Client: What is the target, and where is the site?

Consultant: It is a cupin domain-containing protein from Pseudoclavibacter alba, possibly just one domain of it. The modelled site brings together strands, loops and helices.

Client: Here is the target sequence: MMILTKHETLGTDKSGVRMQLIADASQTGGTATLQRVFLASNEPGASPHVHAYSFEAFFLQNGSMFFLEGECINEVRAGDVVLVPPGVHHAFAAGPCGAEANIVLTPGVERFDYFRLLAEVMEGRRPVGQLKEAGYIYDNVLVESANWEHFLLDHAITGERTEQM

And here is the starting nanobody, numbered sequentially like the target: QVKLEESGGGSVQAGGSLRLSCAASGHSFEDSYVGWFRQVPGKEREGVARIRVKRGITWYADSVRDRFTISQDNAKNTVYLQMNSLKLEDTAIYYCTLRQSLGGAWAFGSNVWGQGTQVTVSS

Here is the predicted structure of the unmutated complex.
Amino acid sequence: MMILTKHETLGTDKSGVRMQLIADASQTGGTATLQRVFLASNEPGASPHVHAYSFEAFFLQNGSMFFLEGECINEVRAGDVVLVPPGVHHAFAAGPCGAEANIVLTPGVERFDYFRLLAEVMEGRRPVGQLKEAGYIYDNVLVESANWEHFLLDHAITGERTEQM
Amino acid sequence: QVKLEESGGGSVQAGGSLRLSCAASGHSFEDSYVGWFRQVPGKEREGVARIRVKRGITWYADSVRDRFTISQDNAKNTVYLQMNSLKLEDTAIYYCTLRQSLGGAWAFGSNVWGQGTQVTVSS
């Protein structure tokens, strides 16, 4: 039995996104990678992307999310579970009251360094080119969806916050 | 880091036009969301217009749709807000903001904000 009670957290109260790194693949014998995400009101989450090898499950704990799956966009609420098979293009963003979700990737991918790099790039401490190369290593390939981009703008889901001034 | 500088504000009579500019230094806009917000003293800041730079996808608040146009000049690393048919209620401080979209919309940092430029519309 393993009880995990403290987690490395990426993001700050000011960023609108916080991610808890619960267990990477090496901690689960390659079986799973576990994360928790907290999105503030109307915060974009993950851009459209795809995993080639792993199934991904999102367990909504609080609030709501909009999910892109293929070209369809659906609202998902607390208590719902989203299942994304390998090869399926997907994205998500927080609804009007924010969102909290537990995320399971199975089989696991040793990928917490990808999110550490992403945080550093977004905070301006590392060159953006390192992130593009890393995406292929960590089975997190970015794709395009004009439908998703239009949806985010139409619903003002941009993460812009006045308190950040 | 990137810094934003707004310019082009000023005073104009109702029905007139102004063009605001937002220039970035330090980094290019490249594949970012750039937006304009405005604030009337004592009120909440409100979104006016946004553009996804490079792709050219735009959004406008209903109160300014068909009167304001957001556009980009990537060679000058500048985004513009053309404001036509200005009304008294358009009087506000206008702020430019930038949010990086690279690596998806995973944004652990904050939006970058400009200092603001005053727009005053008189009768």

Consultant: Every structure and every effect on binding here comes from computation, not measurement. The starting nanobody has no reliable pose, so its contacts are unknown.

Client: What does G109Y, in the binder's CDR3, do?

Consultant: Predicted binding is reduced. The pose remains uncertain, so no contacts explain why. We keep the starting design.

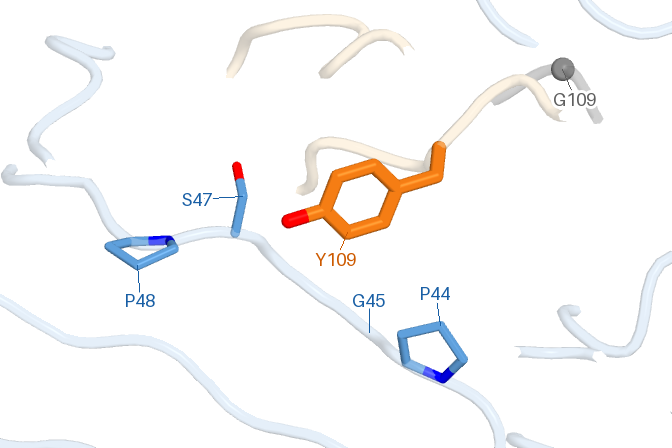
G109Y near target P44, G45, S47 and P48, with the old binder overlaid on the new pose, the old residue gray, the new orange and the target blue. In every panel, a dashed line is a polar contact in that particular model; the description keeps to bonds found in a majority of the models.

Client: And R99K, also in CDR3?

Consultant: Predicted binding is essentially unchanged. The lysine forms a salt bridge with target E43, hydrogen-bonds to the S15 backbone and touches G159, but the substitution is not kept.

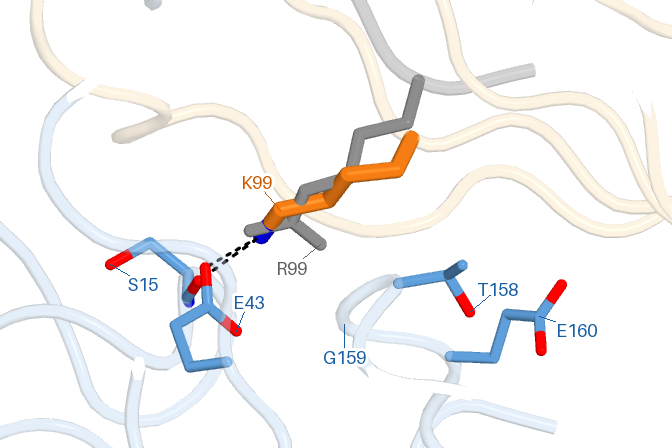
R99K with target S15, E43, T158, G159 and E160.

Client: What about T97N/F108P in the same loop?

Consultant: This candidate has reduced predicted binding and is dropped. With no dependable pose and both substitutions arriving together, neither can be singled out.

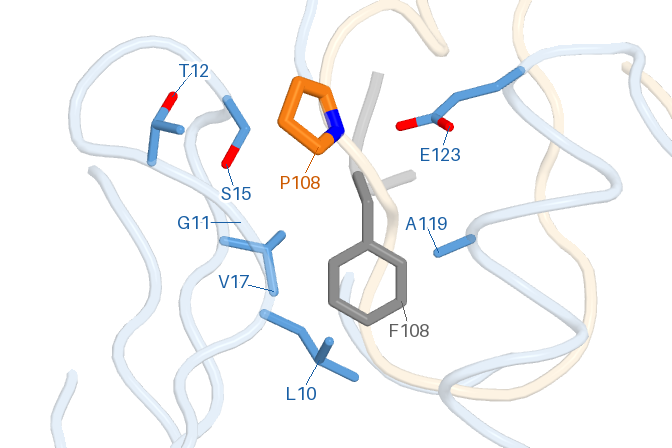
F108P with target L10, G11, S15, V17 and A119.

Client: Suppose we take F108Y alone?

Consultant: Adding the hydroxyl reduces predicted binding. The pose is still unresolved, leaving the cause open, and the starting design stays.

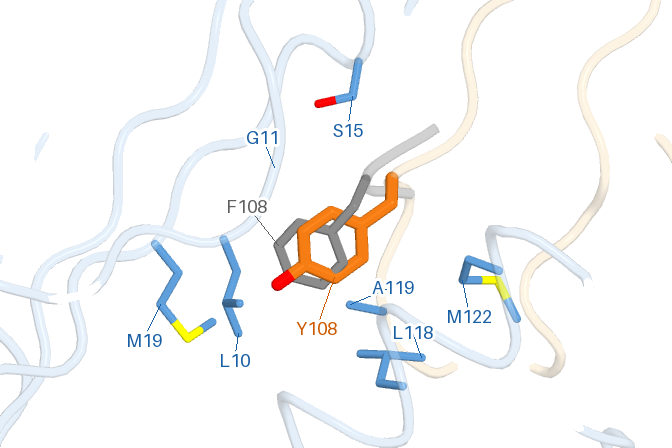
F108Y with target L10, M19, L118, A119 and M122.

Client: How does D31Y/W106P fare, changing CDR1 and CDR3?

Consultant: Predicted binding is greatly improved, making this the best design so far. Binder Y31 rests against target V128, while P106 nestles among V17, M19, V37, L39, G45 and F92. A compact, rigid proline plausibly suits that largely hydrophobic strand surface, and tyrosine offers valine a better partner than aspartate does. Their separate contributions are unknown.

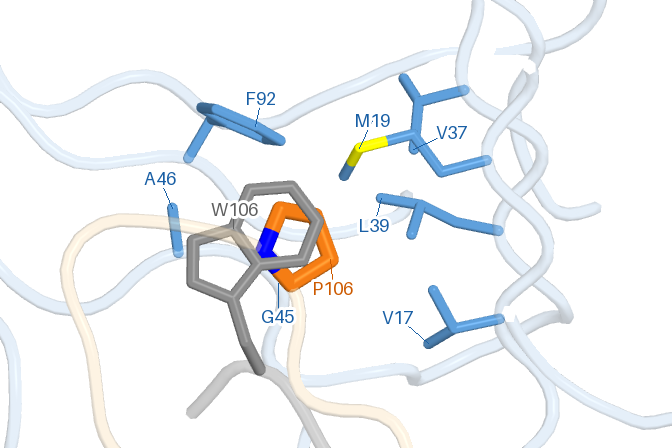
W106P with target V17, M19, V37, L39 and F92.

Client: In that design, binder F108 contacts target L10, G11, V17, M19 and A119. What does F108L do?

Consultant: It leaves predicted binding about the same. Leucine reaches all of those except G11, and binder A107 loses target M122. Another hydrophobic side chain seems adequate in this setting, but we retain phenylalanine.

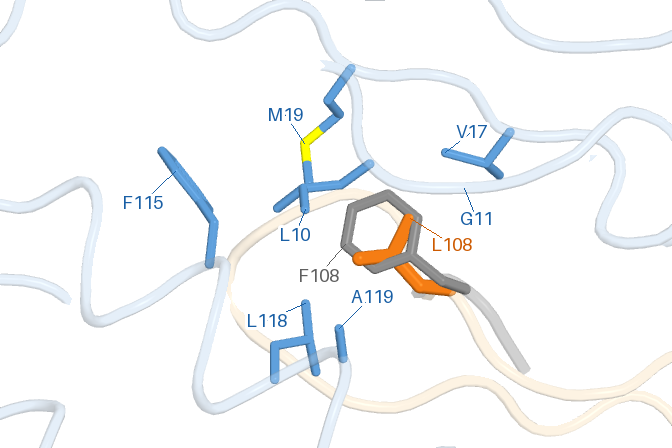
F108L with target L10, G11, V17, M19 and A119.

Client: A105 in CDR3 leans on target F115. What happens with A105G?

Consultant: Predicted binding is improved, and we carry it forward. Glycine only grazes target G45, A46, S47, F115 and L118. Binder N111 gains a hydrogen bond to the E160 backbone, although Y33 loses P44 and R99 loses T158 and G159. Removing the methyl group may let the loop settle more comfortably.

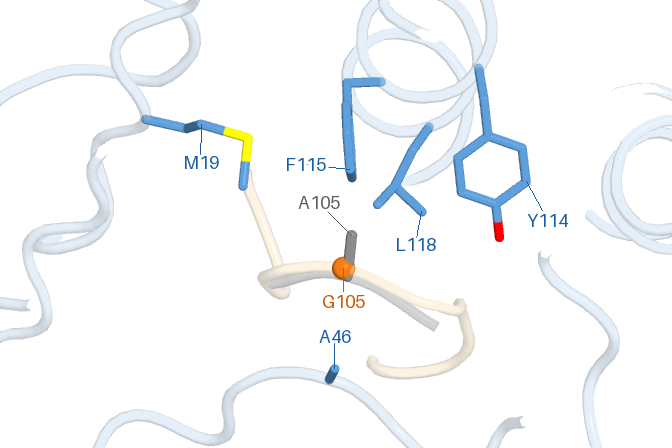
A105G with target M19, A46, Y114, F115 and L118.

Client: F108 now also reaches target L118 and M122. How does F108L do here?

Consultant: This time predicted binding is reduced, so phenylalanine stays. Leucine misses G11, M19 and M122, and binder N111 loses its bond to E160, though P106 gains target F92. With G105 present, the larger ring apparently fills space that leucine cannot. A substitution's effect can depend on its neighbors.

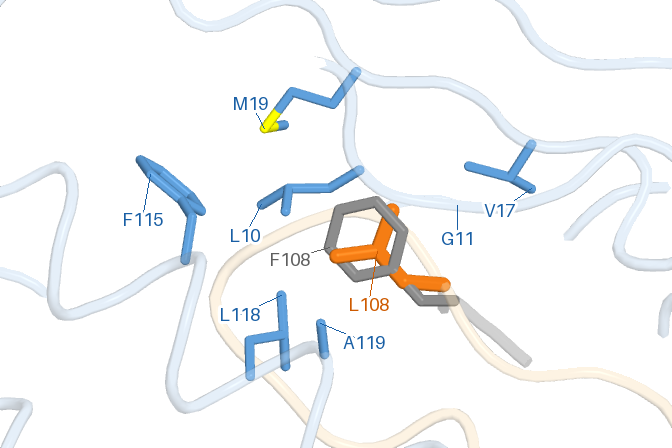
F108L with target L10, V17, M19, L118 and A119.

Client: S101 in CDR3 just brushes target P44, G45, S47 and M122. What about S101I?

Consultant: The result is reduced predicted binding, and serine stays. Isoleucine meets P44 and makes a backbone hydrogen bond to S47, and binder Y33 gains target L152. However, hydrogen bonds from binder G103 to S47 and from Y33 to E149 disappear. The branched side chain may displace its neighbors.

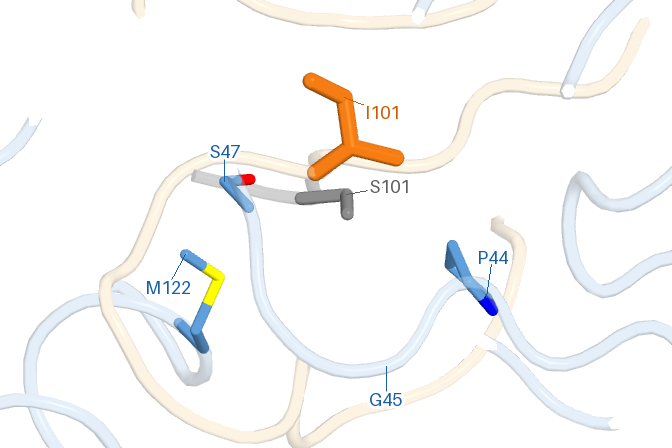
S101I with target P44, G45, S47 and M122.

Client: Binder P106 sits against target V17, M19 and V37. And with P106M?

Consultant: Predicted binding is sharply reduced, so we keep proline. Methionine retains V17 and M19 and trades V37 for G45, A46, F92 and L118. Meanwhile binder G103 loses its backbone-to-backbone bond with S47, L102 loses L142 and Y33 loses T158. Proline probably holds a loop shape that matters more than extra hydrophobic reach.

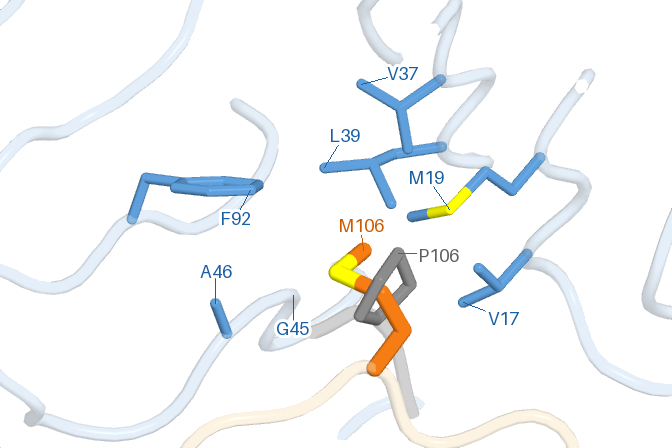
P106M with target V17, M19, V37, G45 and F92.

Client: In CDR2, R52 lies against target E149 and forms a salt bridge with it. What does R52H give?

Consultant: It gives greatly reduced predicted binding and is set aside. Histidine still touches E149, but without the salt bridge, as might be expected of a shorter, mostly neutral side chain. Binder R55 gains contact with A146 and E149, yet hydrogen bonds from G103 to S47 and from N111 to E160 vanish, suggesting a wider disturbance.

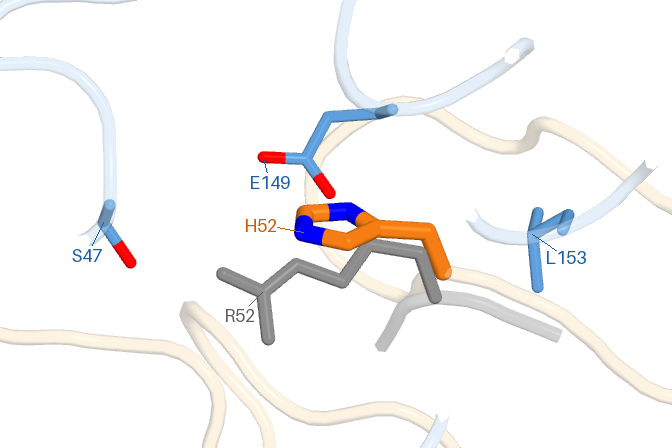
R52H with target S47, E149 and L153.

Client: Binder R99 has a salt bridge with target E43. What about R99K on the best design so far?

Consultant: Here predicted binding is improved, and lysine is adopted. It preserves the salt bridge, hydrogen-bonds to the S15 backbone and touches T158 and G159. Binder F108 gains a backbone bond to S15, Y33 regains P44, and N111 switches its bond from E160 to R161. The slimmer positive side chain seems to fit better now, although it makes no clear difference in the starting design.

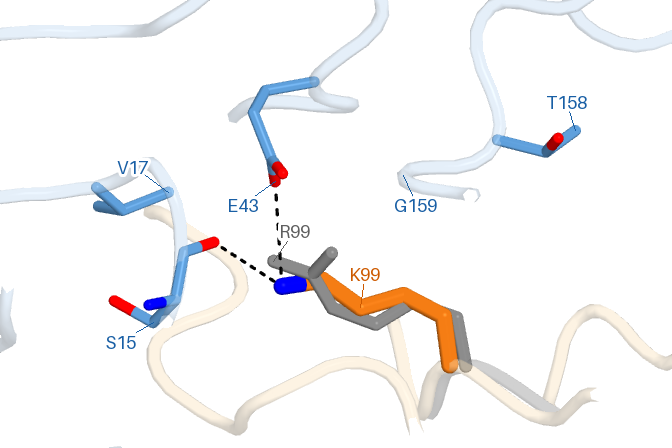
R99K with target S15, V17, E43, T158 and G159.

Client: L102 in CDR3 touches target L142. How does L102V compare?

Consultant: Predicted binding is effectively unchanged. Valine contacts M122 and V128 instead, while framework R45 and W113 lose target M165. One hydrophobic contact may substitute for another here. Leucine is retained.

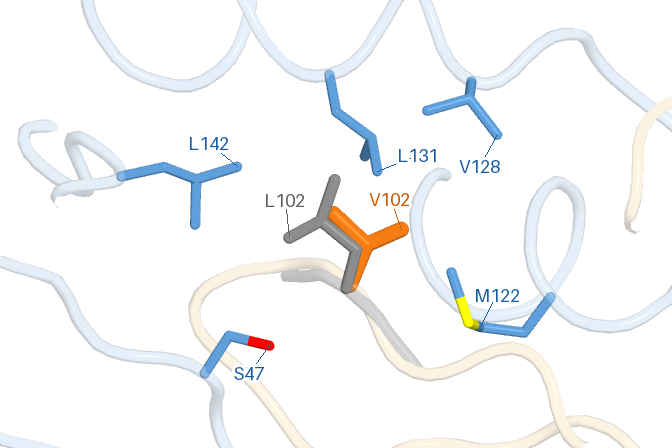
L102V with target M122, V128, L131 and L142.

Client: Binder R52 still has its salt bridge to target E149. What does R52S do?

Consultant: With serine, predicted binding is reduced, so arginine remains. S52 hydrogen-bonds to E149, binder Y33 gains E149 and L152, and R50 swaps its packing against L153 for a bond to that residue's backbone. Backbone bonds from G103 to S47 and from F108 to S15 are lost. Both replacements at 52 give up the salt bridge and a G103 bond, suggesting that arginine helps position the whole binder.

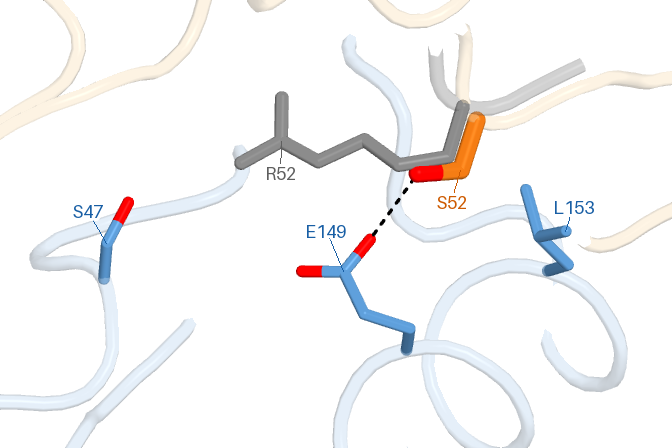
R52S with target S47, E149 and L153.

Client: R55 in CDR2 also forms a salt bridge with target E149. And R55S?

Consultant: Predicted binding is improved, and the substitution is kept. Serine hydrogen-bonds to E149, while binder Y33 and I57 lose their interactions with that residue and W113 loses M165. The contacts alone do not explain the gain. Perhaps a second arginine is redundant or crowded beside R52.

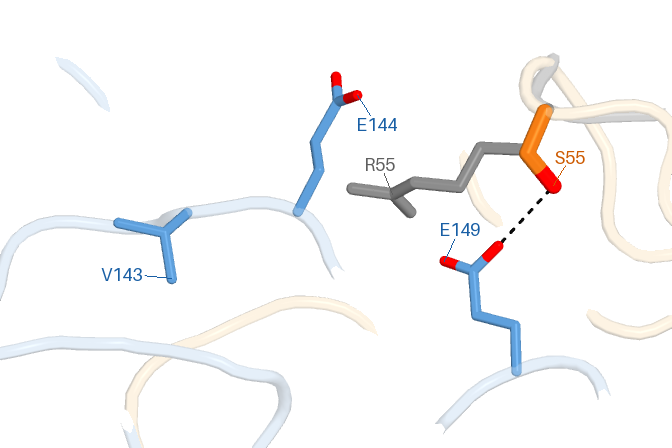
R55S with target V143, E144 and E149.

Client: Which design is best overall?

Consultant: The one carrying D31Y/R55S/R99K/A105G/W106P. Its predicted binding is greatly improved over the start, and its interface is confidently modelled.

Its sequence is: QVKLEESGGGSVQAGGSLRLSCAASGHSFEYSYVGWFRQVPGKEREGVARIRVKSGITWYADSVRDRFTISQDNAKNTVYLQMNSLKLEDTAIYYCTLKQSLGGGPAFGSNVWGQGTQVTVSS

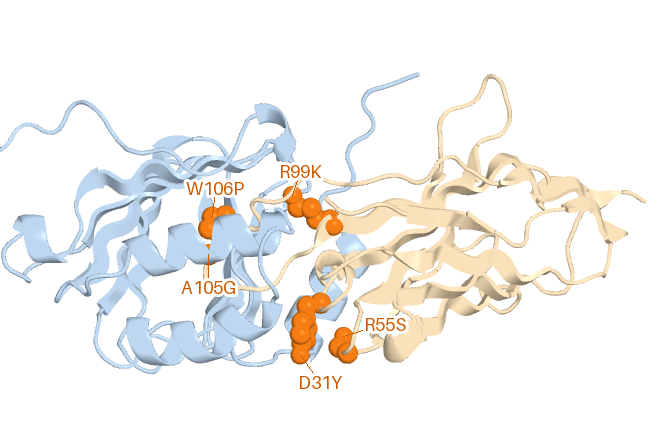
The final complex, with the target pale blue, the binder pale orange and side chains that differ from the start as orange spheres.

Client: So what does this target want from a binder?

Consultant: The predictions favor a CDR3 that fits its hydrophobic surface closely: proline at 106 against target V17, M19 and V37, phenylalanine at 108 among L10, V17, M19, L118 and A119, and glycine at 105. Small residues nearby accompany the backbone hydrogen bonds from G103 to target S47 and from G104 to Y114 and N140. Position 102 accepts leucine or valine.

Around this core, they favor lysine at 99 for target E43, and arginine at 52 with serine at 55 for E149. Binder Y31 covers V128, though its effect is never isolated. The model also pairs binder R50 with E160 and places Y33, I57 and W59 against L153, all untested by substitution.

They argue against isoleucine at 101, methionine at 106, leucine at 108 once G105 is present, and histidine or serine at 52. Above all, they disfavor gaining local contacts at the expense of the CDR3 backbone's hydrogen bonds.